User: The target is a bacterial GIY-YIG domain-containing protein: MHYVYLLKSEKDGLLYIGYTNDLKRRFAEHNSGLSKATKPRAPFQLVYYEAYKSRADALFREKNLKRYSRSYQELKKRVKGSI

The starting design is a 70-residue minibinder: QLPKVFEDVRAGRDANGNKVLSVVLPKNKSLEVLEMAIEFGIEAAENLRLSKDSYAYFRAAEEAVERKLQ

Structure prediction before any mutation:
Amino acid sequence: MHYVYLLKSEKDGLLYIGYTNDLKRRFAEHNSGLSKATKPRAPFQLVYYEAYKSRADALFREKNLKRYSRSYQELKKRVKGSI
Amino acid sequence: QLPKVFEDVRAGRDANGNKVLSVVLPKNKSLEVLEMAIEFGIEAAENLRLSKDSYAYFRAAEEAVERKLQ
Repeated sequence: MHYVYLLKSEKDGLLYIGYTNDLKRRFAEHNSGLSKATKPRAPFQLVYYEAYKSRADALFREKNLKRYSRSYQELKKRVKGSI
Repeated sequence: QLPKVFEDVRAGRDANGNKVLSVVLPKNKSLEVLEMAIEFGIEAAENLRLSKDSYAYFRAAEEAVERKLQ
């Protein structure tokens, strides 16, 4: 399974969108400072994830969310109570 | 009383007709609760791939998390 996930930084309150094929390991990496891209922003809460059978579909979804699409604004509405 | 583990769960299909499972988690949960919820949510997603009854899997996952947090 392939995951597109949304984190919230407890340090800056901003969101982070990522992709992984191992959600448990990747979440632990973000919170233990093993991800260079997010190290200065730890710790994180996991807000949301999507599970895909297709790697290509998961990567396409991640790309679309990162480009400030209508899909990103719709996701923010859905997770509003968790952010 | 045990805390809610999954705030919202939806099963749908992507543009290619493949199953997509989406999960919203509640805010302000400990790292231990979130890691347990991820583990059981992953197990439920894998079983959704093999099973038609997605809600039964998430209910079973919530019960399993509740037992582990006792």

Where do they meet?

Expert: Binder L21, V23 and L25 form backbone hydrogen bonds with target strand residues A51, Y49 and V47. A binder loop covers the target helix bearing L23, K24 and F27, while binder D8 forms a salt bridge with target R78. All structures and binding changes here are a model's predictions, not measurements.

User: Binder M36 and E62 have no stable target contacts. Is M36F+E62K predicted to bind less or more avidly?

Expert: More avidly, so it becomes the baseline. The pose shifts and F36 rests against target K24 and F27, while K62 makes no lasting contact. Aromatic packing is the likely benefit, though the mutations are not separated.

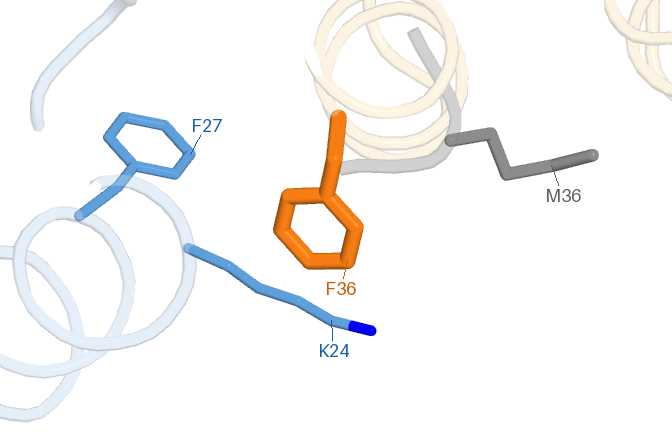
M36F beside target K24 and F27, with the old side chain gray, the new one orange and target residues blue. Each close-up shows one of several predicted models, with close polar atoms joined by dashes; the text follows the consensus of the predictions, so the two can differ.

User: Binder R10 touches target R78, L25 touches L46, V47 and Y49, and V33 touches F27 and L46. After R10H+L25N+V33L, how is binding expected to change?

Expert: It is predicted to weaken. H10 only grazes target R78, and L33 meets F27 and Q45. N25 keeps the backbone bonds but stops packing against target L46 and Y49, suggesting a polar group suits this greasy patch poorly.

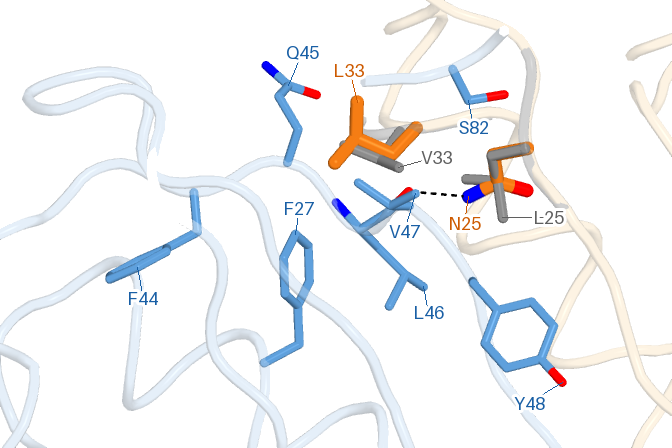
L25N and V33L near target F27, Q45, L46 and V47.

User: Binder L21 pairs with target A51, V24 contacts Y48 and V79, and E43 brushes Y3. How does L21I+V24T+E43K affect recognition?

Expert: Predicted recognition is essentially the same, so the baseline stays. I21 keeps the backbone bond, T24 retains target V79 but loses Y48, and K43 skims M1 and Y3. Threonine's valine-like shape may soften the change.

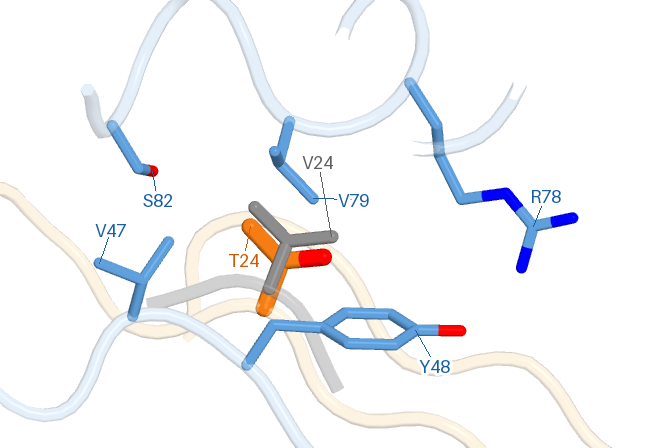
V24T among target Y48, R78 and V79.

User: Binder F40 lies against target Y3, L23 and K24, while binder K52 has no regular partner. Is F40A+K52E expected to enhance or reduce affinity?

Expert: It is expected to reduce it. Neither new residue holds a contact, the pose moves, and binder F36 loses target K24. Removing the ring may unsettle the loop in this design.

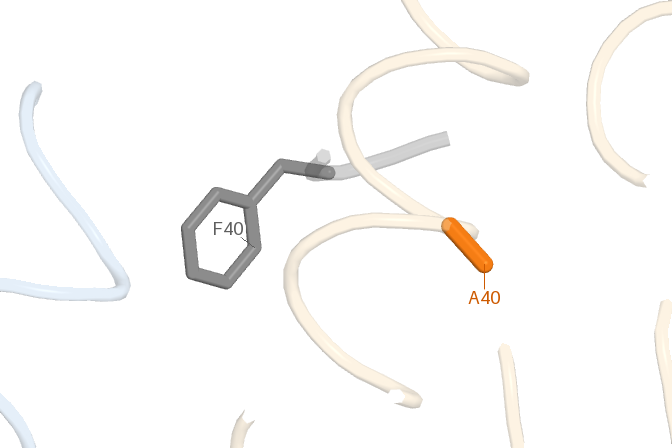
F40A, with the old binder laid onto the new pose.

User: What about L21F+F36I+F40Y? Binder L21 pairs with target A51, while F36 and F40 together cover Y3, L23, K24 and F27.

Expert: It is predicted to bind far less avidly. F21 keeps the backbone bond, but I36 and Y40 both disengage in a shifted pose. Losing that hydrophobic cover is a plausible cause.

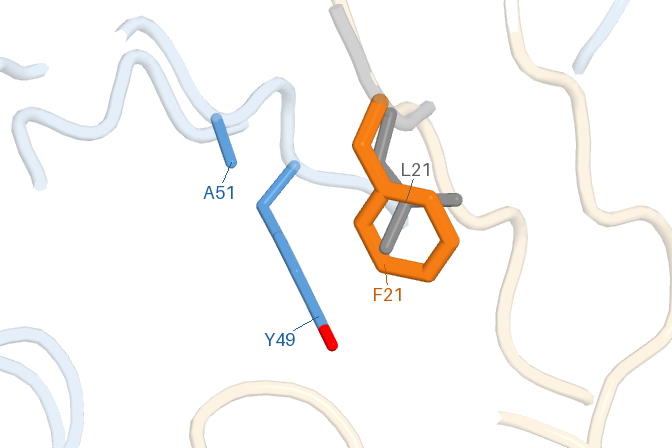
L21F beside target Y49 and A51.

User: Binder D14 sits near target D57, K29 has no stable contact, and V33 touches target F27 and L46. How does the binder fare after D14S+K29P+V33T?

Expert: It is predicted to bind better, and this becomes the baseline. S14 hydrogen-bonds to target D57 and touches Y52, P29 meets Q45, and T33 keeps both partners. Binder A15, N16 and N28 also gain contacts. Relieving repulsion between two aspartates may help, as may stiffening the loop with proline.

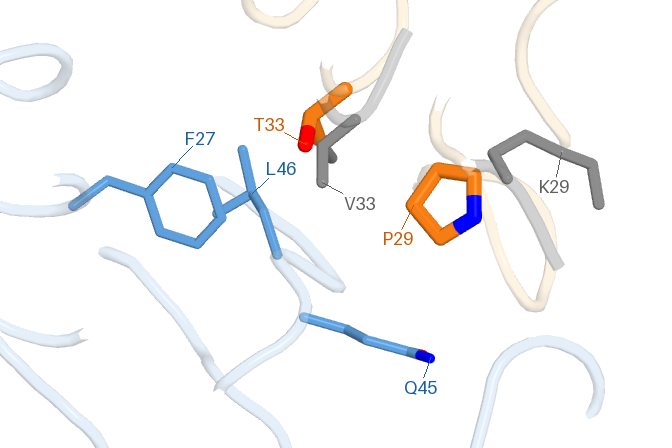
V33T and K29P near target F27, Q45 and L46.

User: Binder K4 has no lasting contact, and F40 now touches target Y3, L23, K24 and Y49. What does K4E+F40I do to recognition?

Expert: Modelled recognition looks unchanged, and the baseline stands. E4 stays free, while I40 loses only target K24. Binder F36 gains target L23, perhaps compensating.

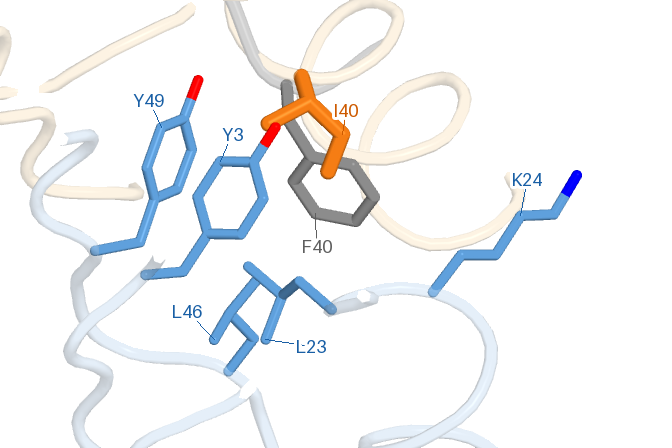
F40I among target Y3, L23, K24 and Y49.

User: Binder F36 and F40 lean on the target helix, and L48 on target M1, Y52 and K53. Is F36M+F40Y+L48Q expected to enhance or reduce affinity?

Expert: A large reduction is expected. The pose changes, M36 and Y40 lose their contacts, and Q48 keeps only target K53. Two hydrophobic patches probably suffer together.

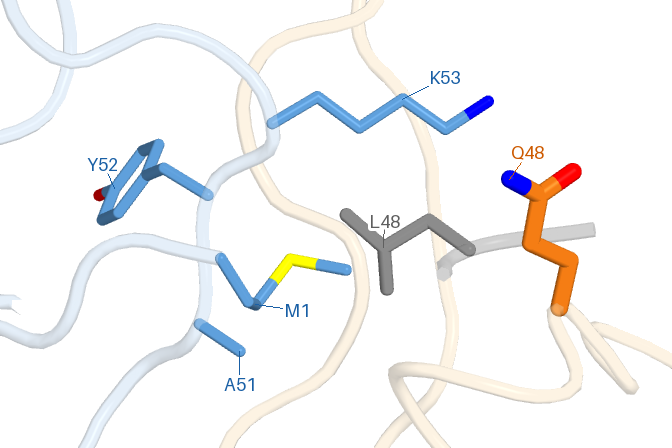
L48Q near target M1, Y52 and K53.

User: Binder D8 and R10 both meet target R78, and L48 spans M1, Y52 and K53. Is D8Y+R10K+L48T predicted to bind less or more avidly?

Expert: Less avidly. Y8 touches target R78 without a salt bridge, K10 disengages, and T48 reaches only K53. The lost charge pair, the reduced packing or both could be responsible.

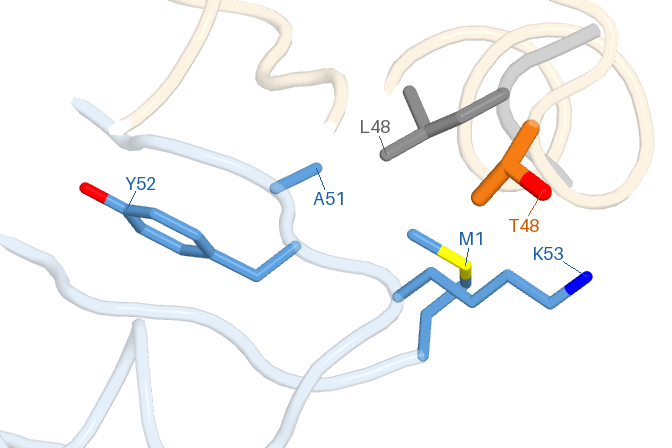
L48T near target M1, Y52 and K53.

User: Binder F40 contacts target Y3, L23, K24 and Y49, and A44 contacts M1. What is the prediction after F40M+A44G?

Expert: It is predicted to bind about as well, so neither mutation is kept. M40 retains target Y3 and L23, and G44 just brushes M1. Binder F36 again picks up target L23, which may offset the losses.

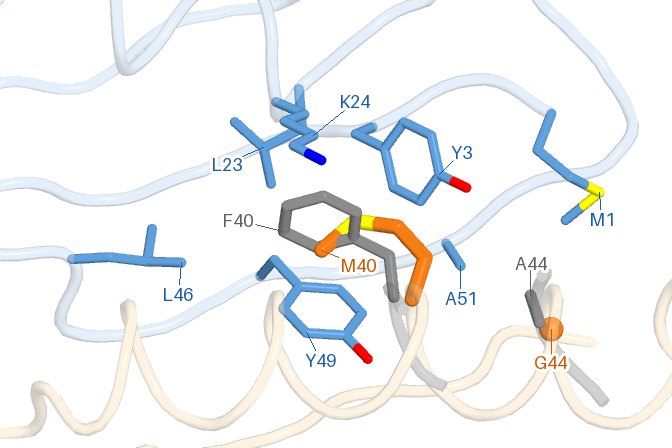
F40M and A44G near target M1, Y3, L23 and Y49.

User: Binder L25 lies along target L46, V47 and Y49, K27 touches S82, and the G41 backbone bonds to Y49. How does L25H+K27R+G41Q affect recognition?

Expert: Predicted recognition suffers greatly. Yet H25 keeps its partners, R27 adds a hydrogen bond to target I83, and Q41 bonds to Y49. These contacts do not explain the drop, though binder L34 replacing T33 against target F27 and L46 suggests a rearranged loop.

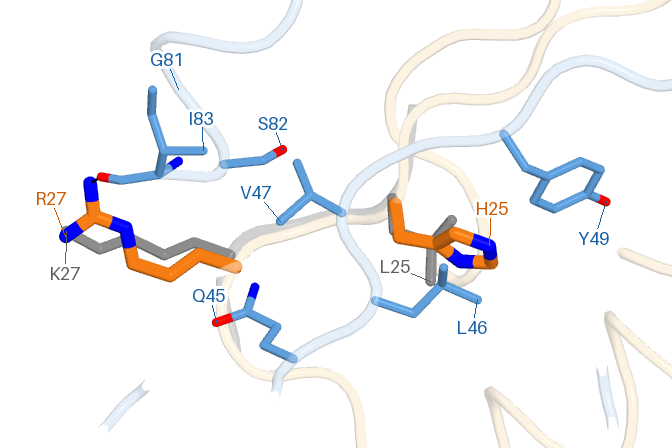
L25H and K27R near target L46, V47, Y49, S82 and I83.

User: Binder R10 touches target R78, P26 grazes S82, and N47 touches M1. Is R10K+P26T+N47F expected to enhance or reduce affinity?

Expert: It is expected to reduce it sharply. K10 stays on target R78, T26 skims Q45 and S82, and F47 loses M1. Binder N28 and T33 also lose contacts, so the proline may have been shaping that loop.

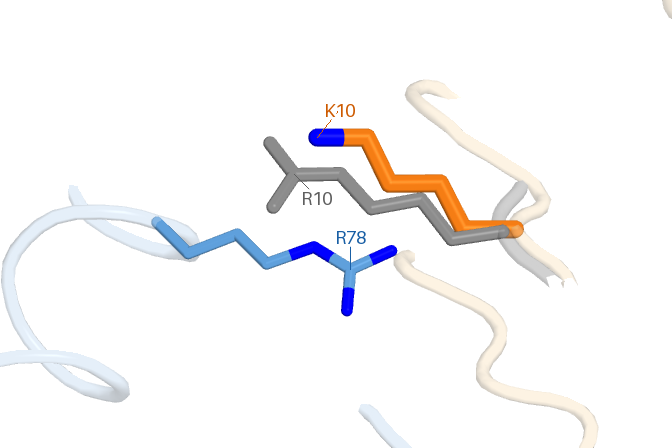
R10K beside target R78.

User: Binder S22 meets target Y48 and R78, P29 meets Q45, and F40 covers the Y3 patch. Is S22Q+P29E+F40V predicted to bind less or more avidly?

Expert: About equally, leaving the baseline in place. Q22 preserves the hydrogen bond to target R78, E29 adds one to the L46 backbone, and V40 retains Y3 and Y49. Binder N28 loses its bond to target Q45, so gains and losses may cancel.

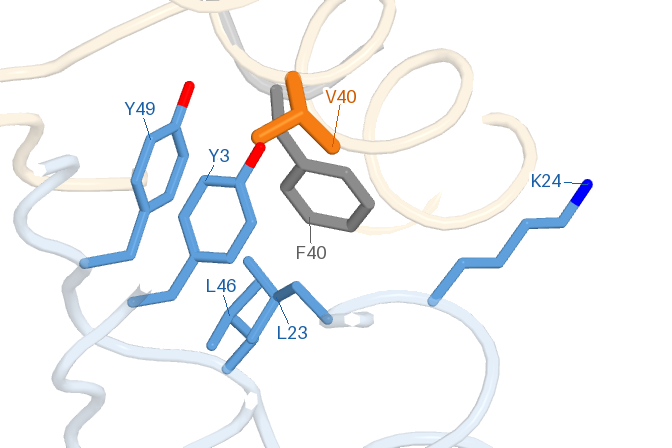
F40V among target Y3, L23, K24 and Y49.

User: Binder R10 rests on target R78, S14 on Y52 and D57, and L21 pairs with A51. How does the binder fare after R10Y+S14K+L21Y?

Expert: It is predicted to bind far less well. Y10 turns to target Y48, E50 and R61, Y21 keeps the backbone bond, and K14 loses both partners. Despite its complementary charge, lysine may be too long to fit beside target D57, though the other mutations could contribute.

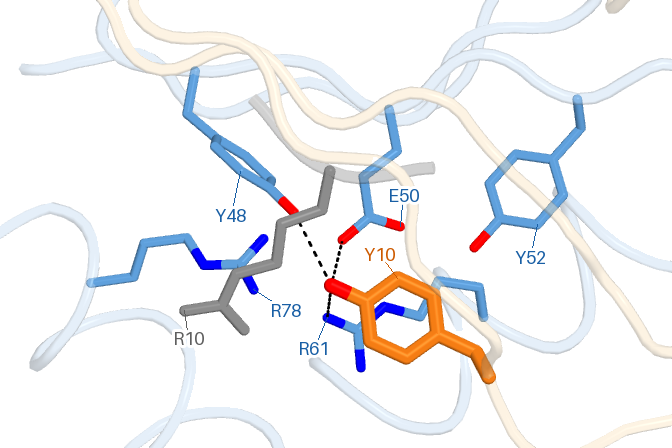
R10Y near target Y48, E50, R61 and R78, with the old binder laid onto the new pose.

User: Binder V5 and S54 lack stable contacts, while F40 touches target Y3, L23, K24 and Y49. What does V5I+F40A+S54L do to recognition?

Expert: Predicted recognition improves, making this the baseline. A40 touches only target Y3, I5 and L54 make no lasting contact, and binder F36 gains target L23. The contacts do not readily explain the gain. F40A fared worse alongside K52E on an earlier baseline, so the surrounding sequence seems to matter.

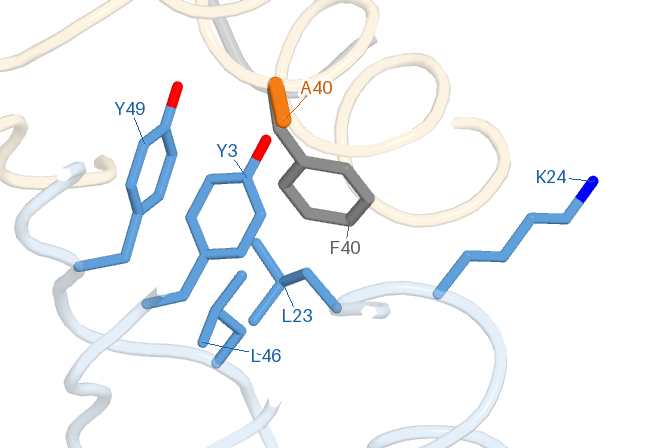
F40A among target Y3, L23, K24 and Y49.

User: Binder P26 grazes target S82, F36 covers L23, K24 and F27, and L48 covers M1, Y52 and K53. Is P26K+F36L+L48F expected to enhance or reduce affinity?

Expert: A large reduction is expected. No reliable pose emerges, so the new contacts are unknown. Changing two packing residues and a proline together may disrupt the fit.

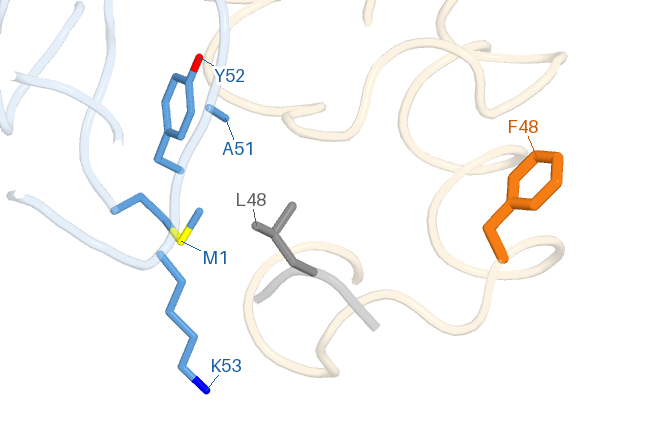
L48F near target M1, Y52 and K53, with the variant laid onto the earlier design's pose.

User: Binder D8 forms its salt bridge with target R78, L21 pairs with A51, and A44 touches M1. Is D8A+L21M+A44L predicted to bind less or more avidly?

Expert: Far less avidly. A8 loses target R78, M21 keeps the backbone bond, and L44 reaches M1, Y3 and A51, while binder L48 loses target Y52. The missing salt bridge or crowding by L44 may outweigh the added packing.

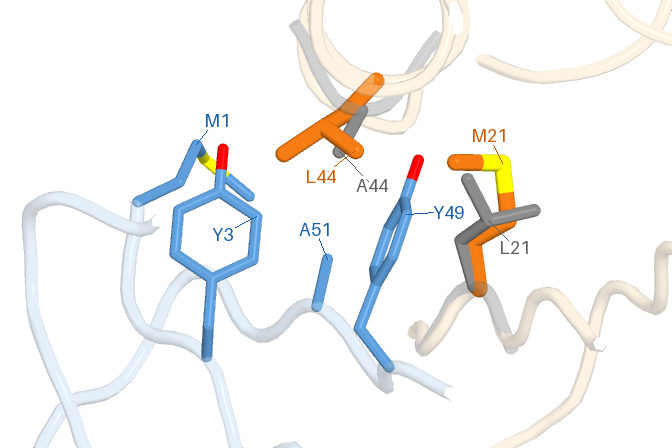
A44L and L21M near target M1, Y3, Y49 and A51.

User: Which design comes out best overall?

Expert: The one carrying V5I+D14S+K29P+V33T+M36F+F40A+S54L+E62K: QLPKIFEDVRAGRSANGNKVLSVVLPKNPSLETLEFAIEAGIEAAENLRLSKDLYAYFRAAKEAVERKLQ

It is predicted to bind far better than the starting design, with a confidently modelled interface.

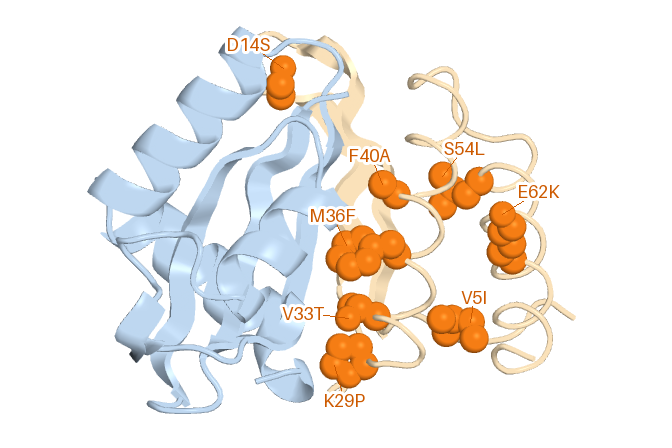
The whole final complex, with the target pale blue, the binder pale orange and side chains that differ from the start as orange spheres.

User: What does this target want from a binder?

Expert: The predictions favor backbone pairing from binder positions 21, 23 and 25 to target A51, Y49 and V47, flanked by hydrophobic packing. That means leucine at 25 against target L46 and V47, phenylalanine at 36 against L23, K24 and F27, and leucine at 48 against M1, Y52 and K53. Among polar contacts, they favor aspartate at 8 facing target R78 and a small, neutral serine at 14 facing D57. Binder position 40 is more permissive, accepting several nonpolar side chains in a suitable background.

Every variant combines mutations, so these preferences are inferences. The predictions argue against replacing binder D8, F36 or L48, making position 25 polar, or putting a charge at 14. They also suggest caution about removing P26 or enlarging G41 and A44, even when doing so adds contacts.